Engineer: The target is a bacterial AB hydrolase-1 domain-containing protein, and the site spans strands, loops and a helix. We start with a 65-residue minibinder.

Target: MQERFIATKDNITWHIYEDGKETAPTIFLIAGFPQSAYAWRKVWPLLAKQYHVLAIDLPGQGYSSVPRSGYDTKTTAHRIHELVIQLGLKKILYVGHDVGSWVGFTYAHLFPDDLLGITLIDANIPGVTLQKQIPLDAESWRSWHFLFNVIPDLPEELLKGKERVLLEWFFSNKARNWRTAFTKEDIAEYVQEYRQLGVMRGMLGYYRAVLDDFKINEPLCTKKIVIPLLTINGEFGSSRDLFEKLKTLGKSVNGRTIKESGHYIPEEKPADLAAQILEFIKSLV

Starting binder: MYEELYNLIEQIKKLAAAGNKEAAKLFEAIVKAQYDAGGADPLESTGLSEEEIAEIRETVERLLQ

This is the structural model for those sequences.
């Protein structure tokens, strides 16, 4: 495994963890909030035995550029397409988790020629699976961040110096066994990333773009994704109905549930997740 | 200071992408300094002193020559 920076013509400098053989088919791994490409650390060595693996920090995430705007899924999908071109890749296998799944849905519609297949993991996708309303019931707290993260300026102010509190809250409340899934060093890595100039604001930017994503994705839902699609949810995850909601939105859609996993499947059940991804990819090559 | 440091960091990342190892080390040092300082906020706190930013500016100017 190696880390690298790659600059693209749209003024994004991408930070990437790279593993495996460059001549093998390429897998993009893209995480979400409150994480980064680091979330894939247990998964990428398992995939790299057979494939070329790029775990990618999105713009505003990890150690990538933090643009001042353009956090909607359409702009983000175009930025990923530019990276695919810069790398000289013809086709990739896209694997998204959380915000990475938000981007993946839009990307699959806009750039199907870039894709051999796509995996969307445990996400409530704006304009697709995410409802515009949060009801007042016993489960509503699981979605509090969709309201908090969009408040102008206040989240950045409240979270400064409290990044560890936020991270541990999400992990302890949304992973099945967070003390096994995350070491203190893992949490410190995420804290370091979120303390960088602009990164918290950048990641909050994906949430601040959710209403734009509704407008972008609503017309896309009138068409089917033409490349093979795998959905994966945790048994105790945030999007247990992901397959049921996506099965009519693609021409070839399969679904898997990872038992004993919450939302953070790559860190909670890396071997089970890797096995499902590998089985899916083998059917495409 | 926020805008200046922001632009310097973006330049440092581009230099690192072009293979400049001193730029890569400088980026790591900035990340650590911001971690130790407790991070940024919406009031444009950089997490670095004016002296630290000046040292970064001078290094980047040298690397761009």
């Amino acid at each position: 495994m190696q880390e690298r920076f790659i600059a693209t013509k749209d003024n994004i400098t991408w930070h990437i963890y790279e593993d495996g053989k460059e001549t093998a088919p390429t897998i993009f791994l893209i995480a979400g909030f409150p994480q980064s490409a680091y979330a894939w650390r247990k998964v990428w060595p398992l995939l790299a035995k057979q494939y070329h693996v790029l775990a990618i920090d999105l713009p505003g995430q990890g150690y990538s550029s933090v643009p001042r705007s353009g956090y909607d899924t359409k702009t983000t999908a175009h930025r990923i397409h530019e990276l695919v071109i810069q790398l000289g890749l013809k086709k990739i296998l896209y694997v998204g988790h959380d915000v990475g799944s938000w981007v993946g849905f839009t990307y699959a519609h806009l750039f199907p020629d870039d894709l051999l297949g796509i995996t969307l993991i445990d996400a409530n996708i704006p304009g697709v699976t995410l409802q515009k309303q949060i009801p007042l019931d016993a489960e509503s707290w699981r979605s509090w961040h969709f309201l908090f993260n969009v408040i102008p300026d206040l989240p950045e102010e409240l979270l400064k110096g409290k990044e560890r509190v936020l991270l541990e809250w999400f992990f302890s409340n949304k992973a099945r066994n967070w003390r096994t899934a995350f070491t203190k060093e893992d949490i410190a890595e995420y804290v370091q990333e979120y303390r960088q100039l602009g990164v918290m604001r950048g990641m909050l930017g994906y949430y601040r773009a959710v209403l734009d994503d509704f407008k972008i994705n609503e017309p896309l839902c009138t068409k089917k994704i033409v490349i093979p699609l795998l959905t994966i949810n945790g048994e105790f995850g945030s999007s247990r109905d992901l397959f049921e909601k996506l099965k009519t939105l693609g021409k070839s859609v399969n679904g898997r549930t990872i038992k004993e996993s919450g939302h953070y499947i790559p860190e909670e059940k890396p071997a089970d997740l890797a096995a499902q991804i590998l089985e899916f990819i083998k059917s495409l090559v | 200071m926020y805008e200046e440091l922001y632009n310097l960091i973006e330049q440092i990342k581009k230099l690192a992408a072009a293979g400049n190892k001193e730029a890569a080390k400088l980026f790591e040092a900035i990340v650590k300094a911001q971690y130790d300082a407790g991070g940024a906020d919406p009031l444009e706190s950089t997490g670095l002193s004016e002296e630290e930013i000046a040292e970064i500016r001078e290094t980047v100017e040298r690397l761009l020559q």

Analyst: All structures and binding outcomes here are computed, not measured. Each mutant builds on the incumbent, the best design so far, and is compared with it.

Engineer: What does K13L do? In the binder's first helix, Lys13 lies against target Phe5, Thr13 and Ser64 and hydrogen-bonds to the Tyr63 and Ser64 backbones.

Analyst: Predicted affinity decreases sharply, and no reliable pose emerges. Leucine's side chain cannot donate hydrogen bonds, which probably costs an anchor.

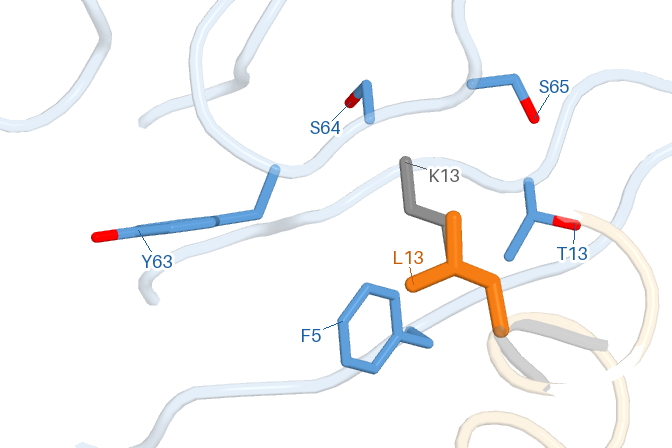
K13L near target Phe5, Thr13, Tyr63 and Ser64, with the old side chain gray, the new orange and the target blue. These views use one predicted model apiece and draw its polar contacts as dashes; the text goes by what most predictions agree on, which may be fewer bonds.

Engineer: And A17L+F27W? Binder Ala17 touches target Phe5 and Ile6, while Phe27, in the second helix, meets Phe5 and Tyr63.

Analyst: The mutant is predicted to bind far worse, with no dependable placement. Both substitutions add bulk around target Phe5, so either might crowd it.

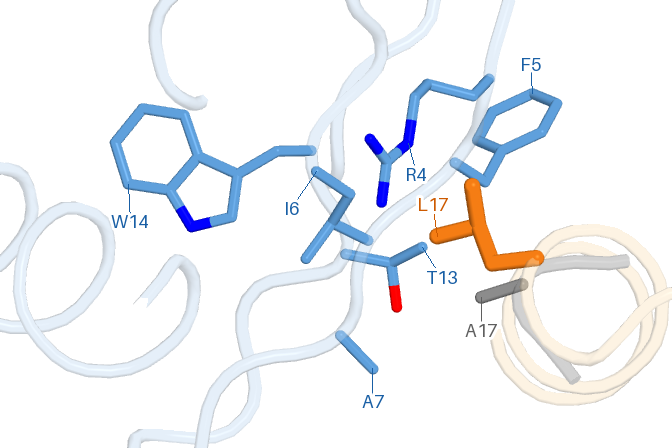
A17L beside target Phe5, Ile6 and Ala7.

Engineer: What about E10D? Binder Glu10 rests against target Ser65 and hydrogen-bonds to it.

Analyst: The modelled interaction gets much weaker. Asp10 bonds to target Thr13 instead, and the binder shifts, gaining some contacts but losing its Arg68 salt bridge and some packing on Leu197. The shorter acid apparently cannot reach Ser65 from the original pose.

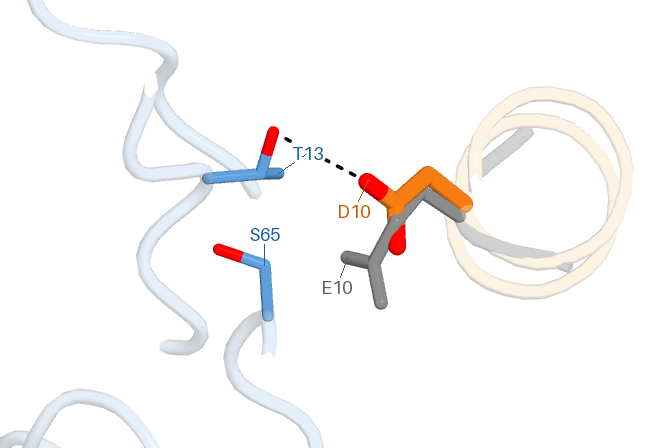
E10D with target Thr13 and Ser65.

Engineer: Take K13I+K14F. Binder Lys13 bonds to the target backbone, and Lys14 only grazes target Asn11 and Thr13.

Analyst: It comes out far behind in the prediction, without a trustworthy pose. Losing Lys13's donor would echo K13L, though Phe14 may contribute.

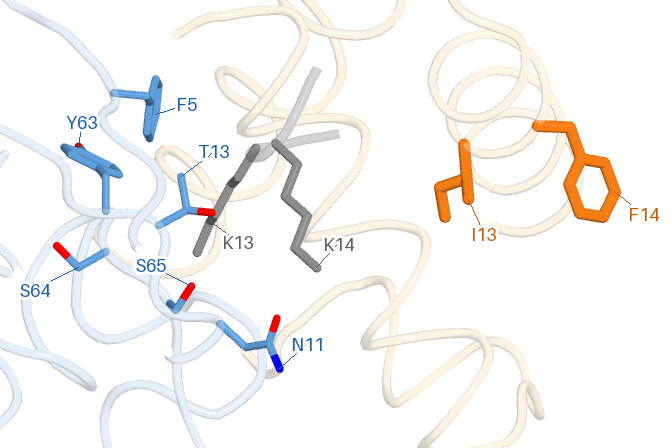
K13I+K14F near target Asn11, Thr13, Tyr63 and Ser64.

Engineer: How does L43I fare? Leu43, in a binder loop, touches target Glu157.

Analyst: Predicted affinity is essentially unchanged. Ile43 contacts target Asp153 as well as Glu157, but a hydrocarbon probably gains little beside acids.

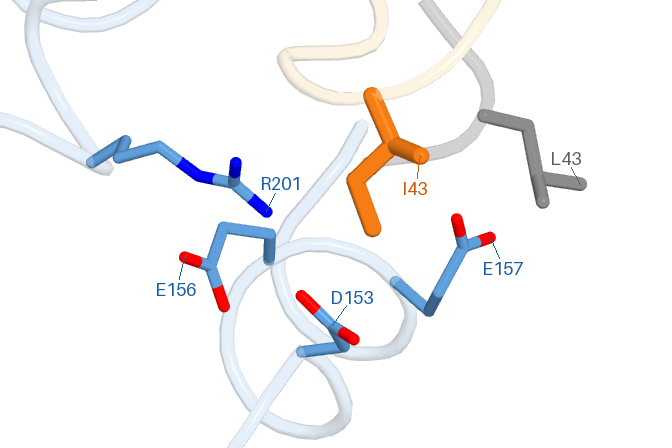
L43I beside target Asp153 and Glu157.

Engineer: Consider Y6F+N7K. Binder Tyr6 hydrogen-bonds to the target's Val66 backbone and leans on Arg68, which Asn7 just brushes.

Analyst: The modelled interaction holds steady. Phe6 loses the hydrogen bond but sits against target Val66 and Leu197, while Lys7 stays marginal. Ring packing may make up for the hydroxyl.

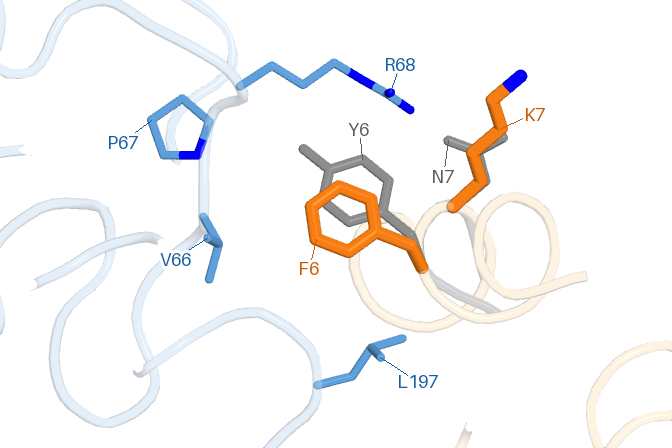
Y6F+N7K with target Val66, Arg68 and Leu197.

Engineer: And Q34K? In the second helix, Gln34 contacts target Gln196 and hydrogen-bonds to the Leu197 backbone.

Analyst: It is predicted to bind far more weakly, and its placement becomes uncertain. A longer, charged side chain may not fit where the neutral amide does.

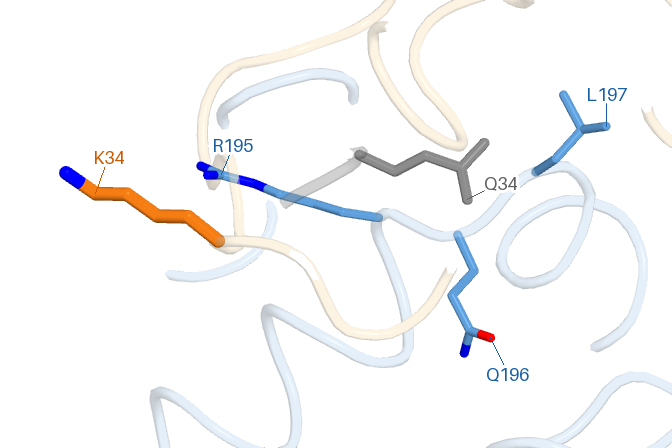
Q34K near target Arg195, Gln196 and Leu197.

Engineer: What happens with E28R? Glu28, in the same helix, has no lasting target contact.

Analyst: Predicted affinity increases, making this the incumbent. Arg28 forms a salt bridge with target Glu3 and both hydrogen-bonds to and lies against Tyr63. The charge reversal seems to put an idle position to work.

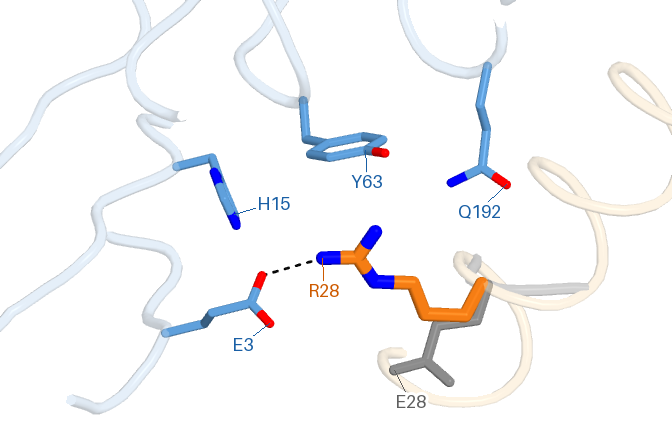
E28R with target Glu3 and Tyr63.

Engineer: With Arg28 in place, what about L5N+K14V? Binder Leu5 touches target Leu197, and Lys14 skims Asn11 and Thr13.

Analyst: The prediction is about level. Asn5 and Val14 hardly reach the target, and a few neighboring contacts drop away. Neither original side chain looks essential.

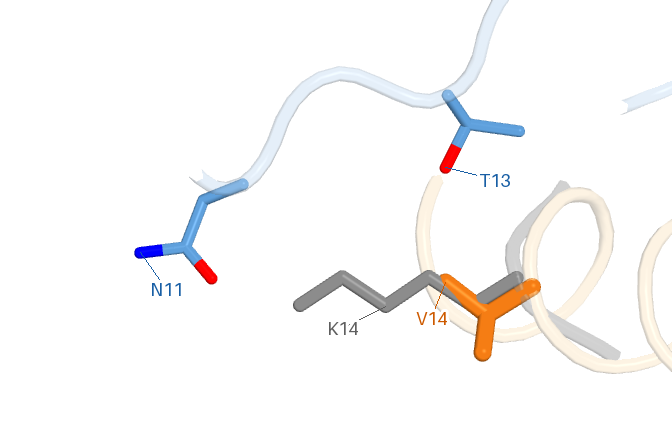
K14V near target Asn11 and Thr13.

Engineer: And L5F+E10Q? Binder Leu5 meets target Leu197, while Glu10 now hydrogen-bonds to both Ser65 and the Val66 backbone.

Analyst: This mutant is predicted to bind worse. Phe5 keeps the Leu197 contact, but Gln10 only rests on Ser65, with both bonds gone. Their loss is the likelier cause, although the substitutions are not separated.

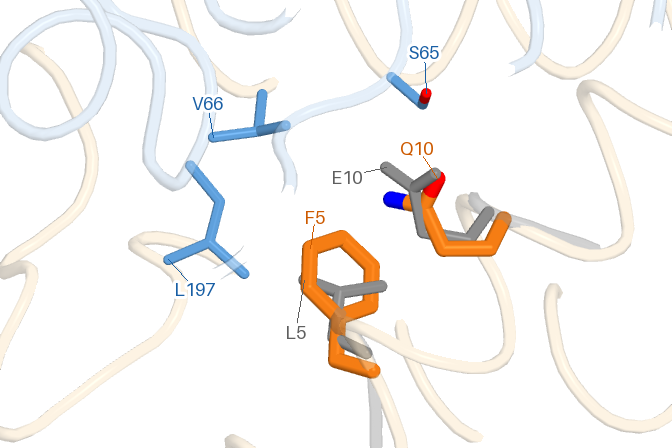
L5F+E10Q with target Ser65, Val66 and Leu197.

Engineer: How about K13R? The incumbent's Lys13 touches target Thr13 and Ser64, bonding to the Ser64 backbone.

Analyst: Predicted affinity stays about the same. Arg13 keeps those contacts, adds target Phe5 and Ser65, and bonds to the Tyr63 backbone. Set beside leucine and isoleucine, this suggests a long, positive donor matters here.

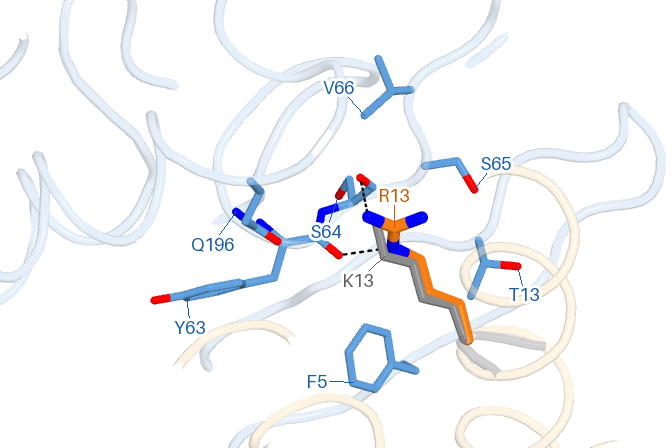
K13R with target Phe5, Thr13, Tyr63, Ser64 and Ser65.

Engineer: What does Y2W do? Tyr2, at the binder's tip, lies on target Leu197.

Analyst: The modelled interaction is much as before. Trp2 covers the same leucine, so the larger ring seems to offer nothing extra.

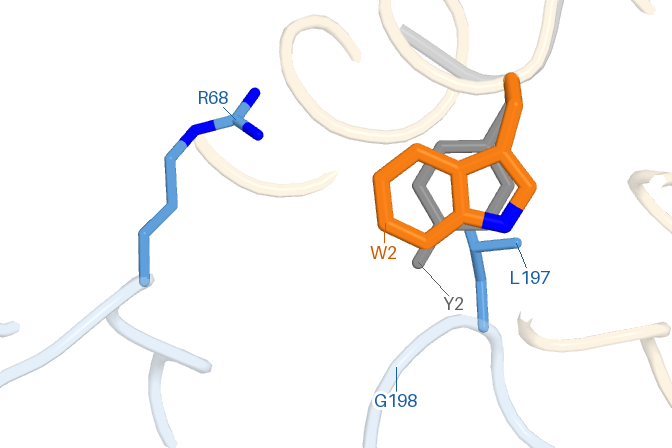
Y2W near target Arg68, Leu197 and Gly198.

Engineer: Take A17L+S45M. Binder Ala17 sits against target Phe5 and Ile6, and the loop residue Ser45 scarcely reaches Leu197.

Analyst: Predicted affinity falls steeply, with no convincing pose. Both mutants containing A17L behave this way, hinting at a cramped spot, but neither isolates it.

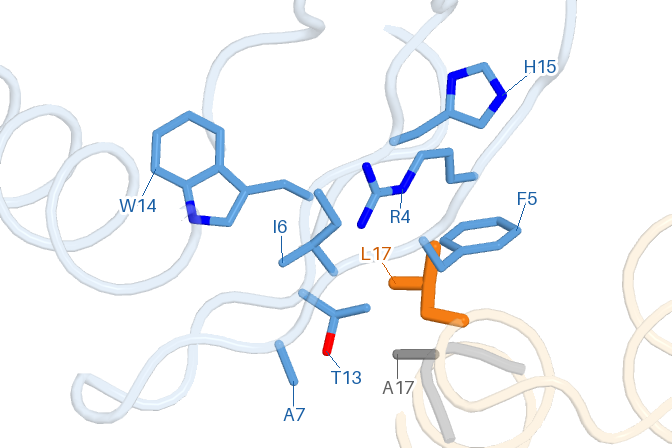
A17L beside target Phe5, Ile6 and Thr13.

Engineer: And D36E? Asp36, in the second helix, makes no consistent target contact.

Analyst: It comes out even in the prediction. Glu36 finds no partner either, which probably explains why.

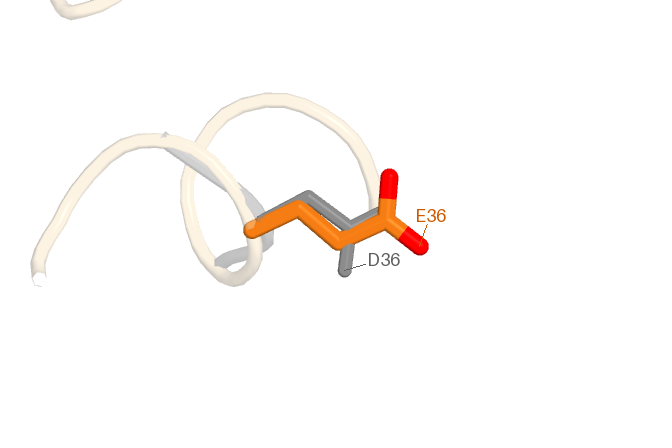
D36E, with no target residue close enough to draw.

Engineer: What about A16I? Ala16, in the first helix, touches target Phe5.

Analyst: The mutant is predicted to bind more tightly and becomes the incumbent. Ile16 still meets Phe5, plausibly burying more of the ring, and binder Asp41 picks up contact with target Lys160.

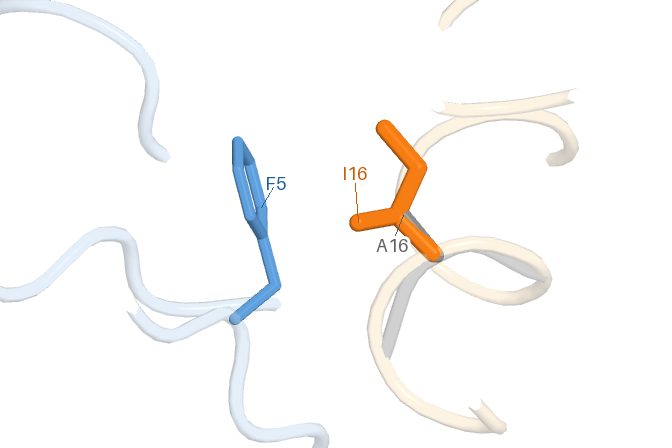
A16I beside target Phe5.

Engineer: How does P42S+L64K fare? The binder's loop residue Pro42 grazes target Arg201, and Leu64, in the third helix, has no regular target contact.

Analyst: The modelled interaction gets stronger, so both substitutions are kept. Neither new residue steadily touches the target. Binder Asp41 gains a salt bridge with target Lys160, while hydrogen bonds to the target's Tyr63, Gly161 and Arg195 backbones disappear. The contacts do not clearly explain the gain, and neither substitution can be credited alone.

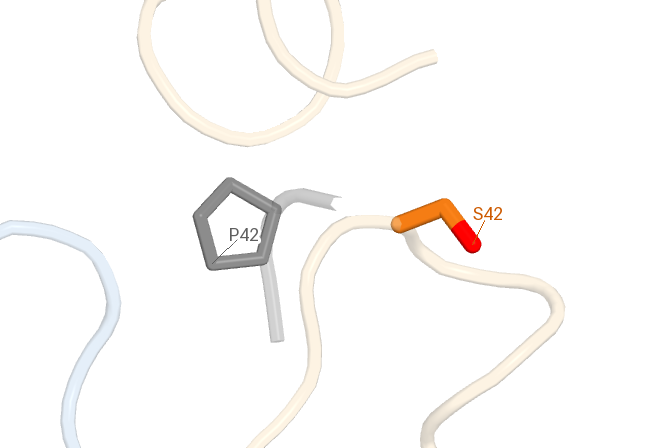
P42S, with no target residue close enough to draw.

Engineer: Which design is best overall?

Analyst: The one carrying A16I+E28R+P42S+L64K. It has a confidently modelled interface and is predicted to bind far better than the start.

Final binder: MYEELYNLIEQIKKLIAAGNKEAAKLFRAIVKAQYDAGGADSLESTGLSEEEIAEIRETVERLKQ

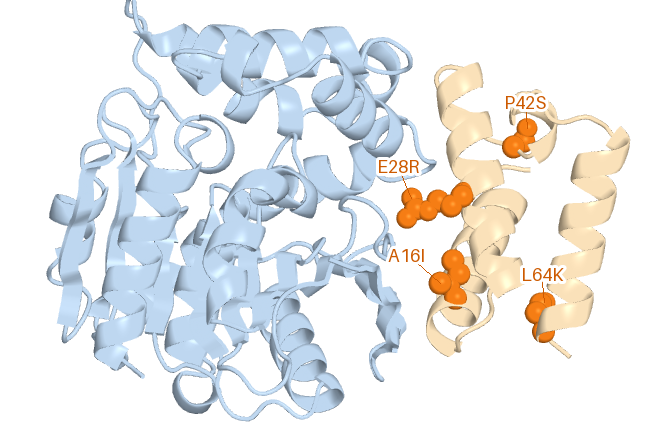
The final complex, with the target pale blue, the binder pale orange and the changed side chains as orange spheres.

Engineer: So what does this target want from a binder?

Analyst: The predictions favor hydrophobic cover for target Phe5, supplied by binder Ile16, Phe27 and a small Ala17, with Val31 and Tyr35 packing around target Gln192. They also favor well-placed polar groups: glutamate at binder position 10 for target Ser65 and Val66, lysine or arginine at 13 for the Ser64 backbone, arginine at 28 for target Glu3, and glutamine at 34 beside Gln196. Binder Glu3 and Asp41 pair with target Arg68 and Lys160, though neither is varied.

Binder positions 2, 6, 36 and 43 appear to tolerate similar side chains. The predictions argue against a hydrocarbon side chain at 13, aspartate at 10 and lysine at 34, and, less certainly, against glutamine at 10 or added bulk at 17.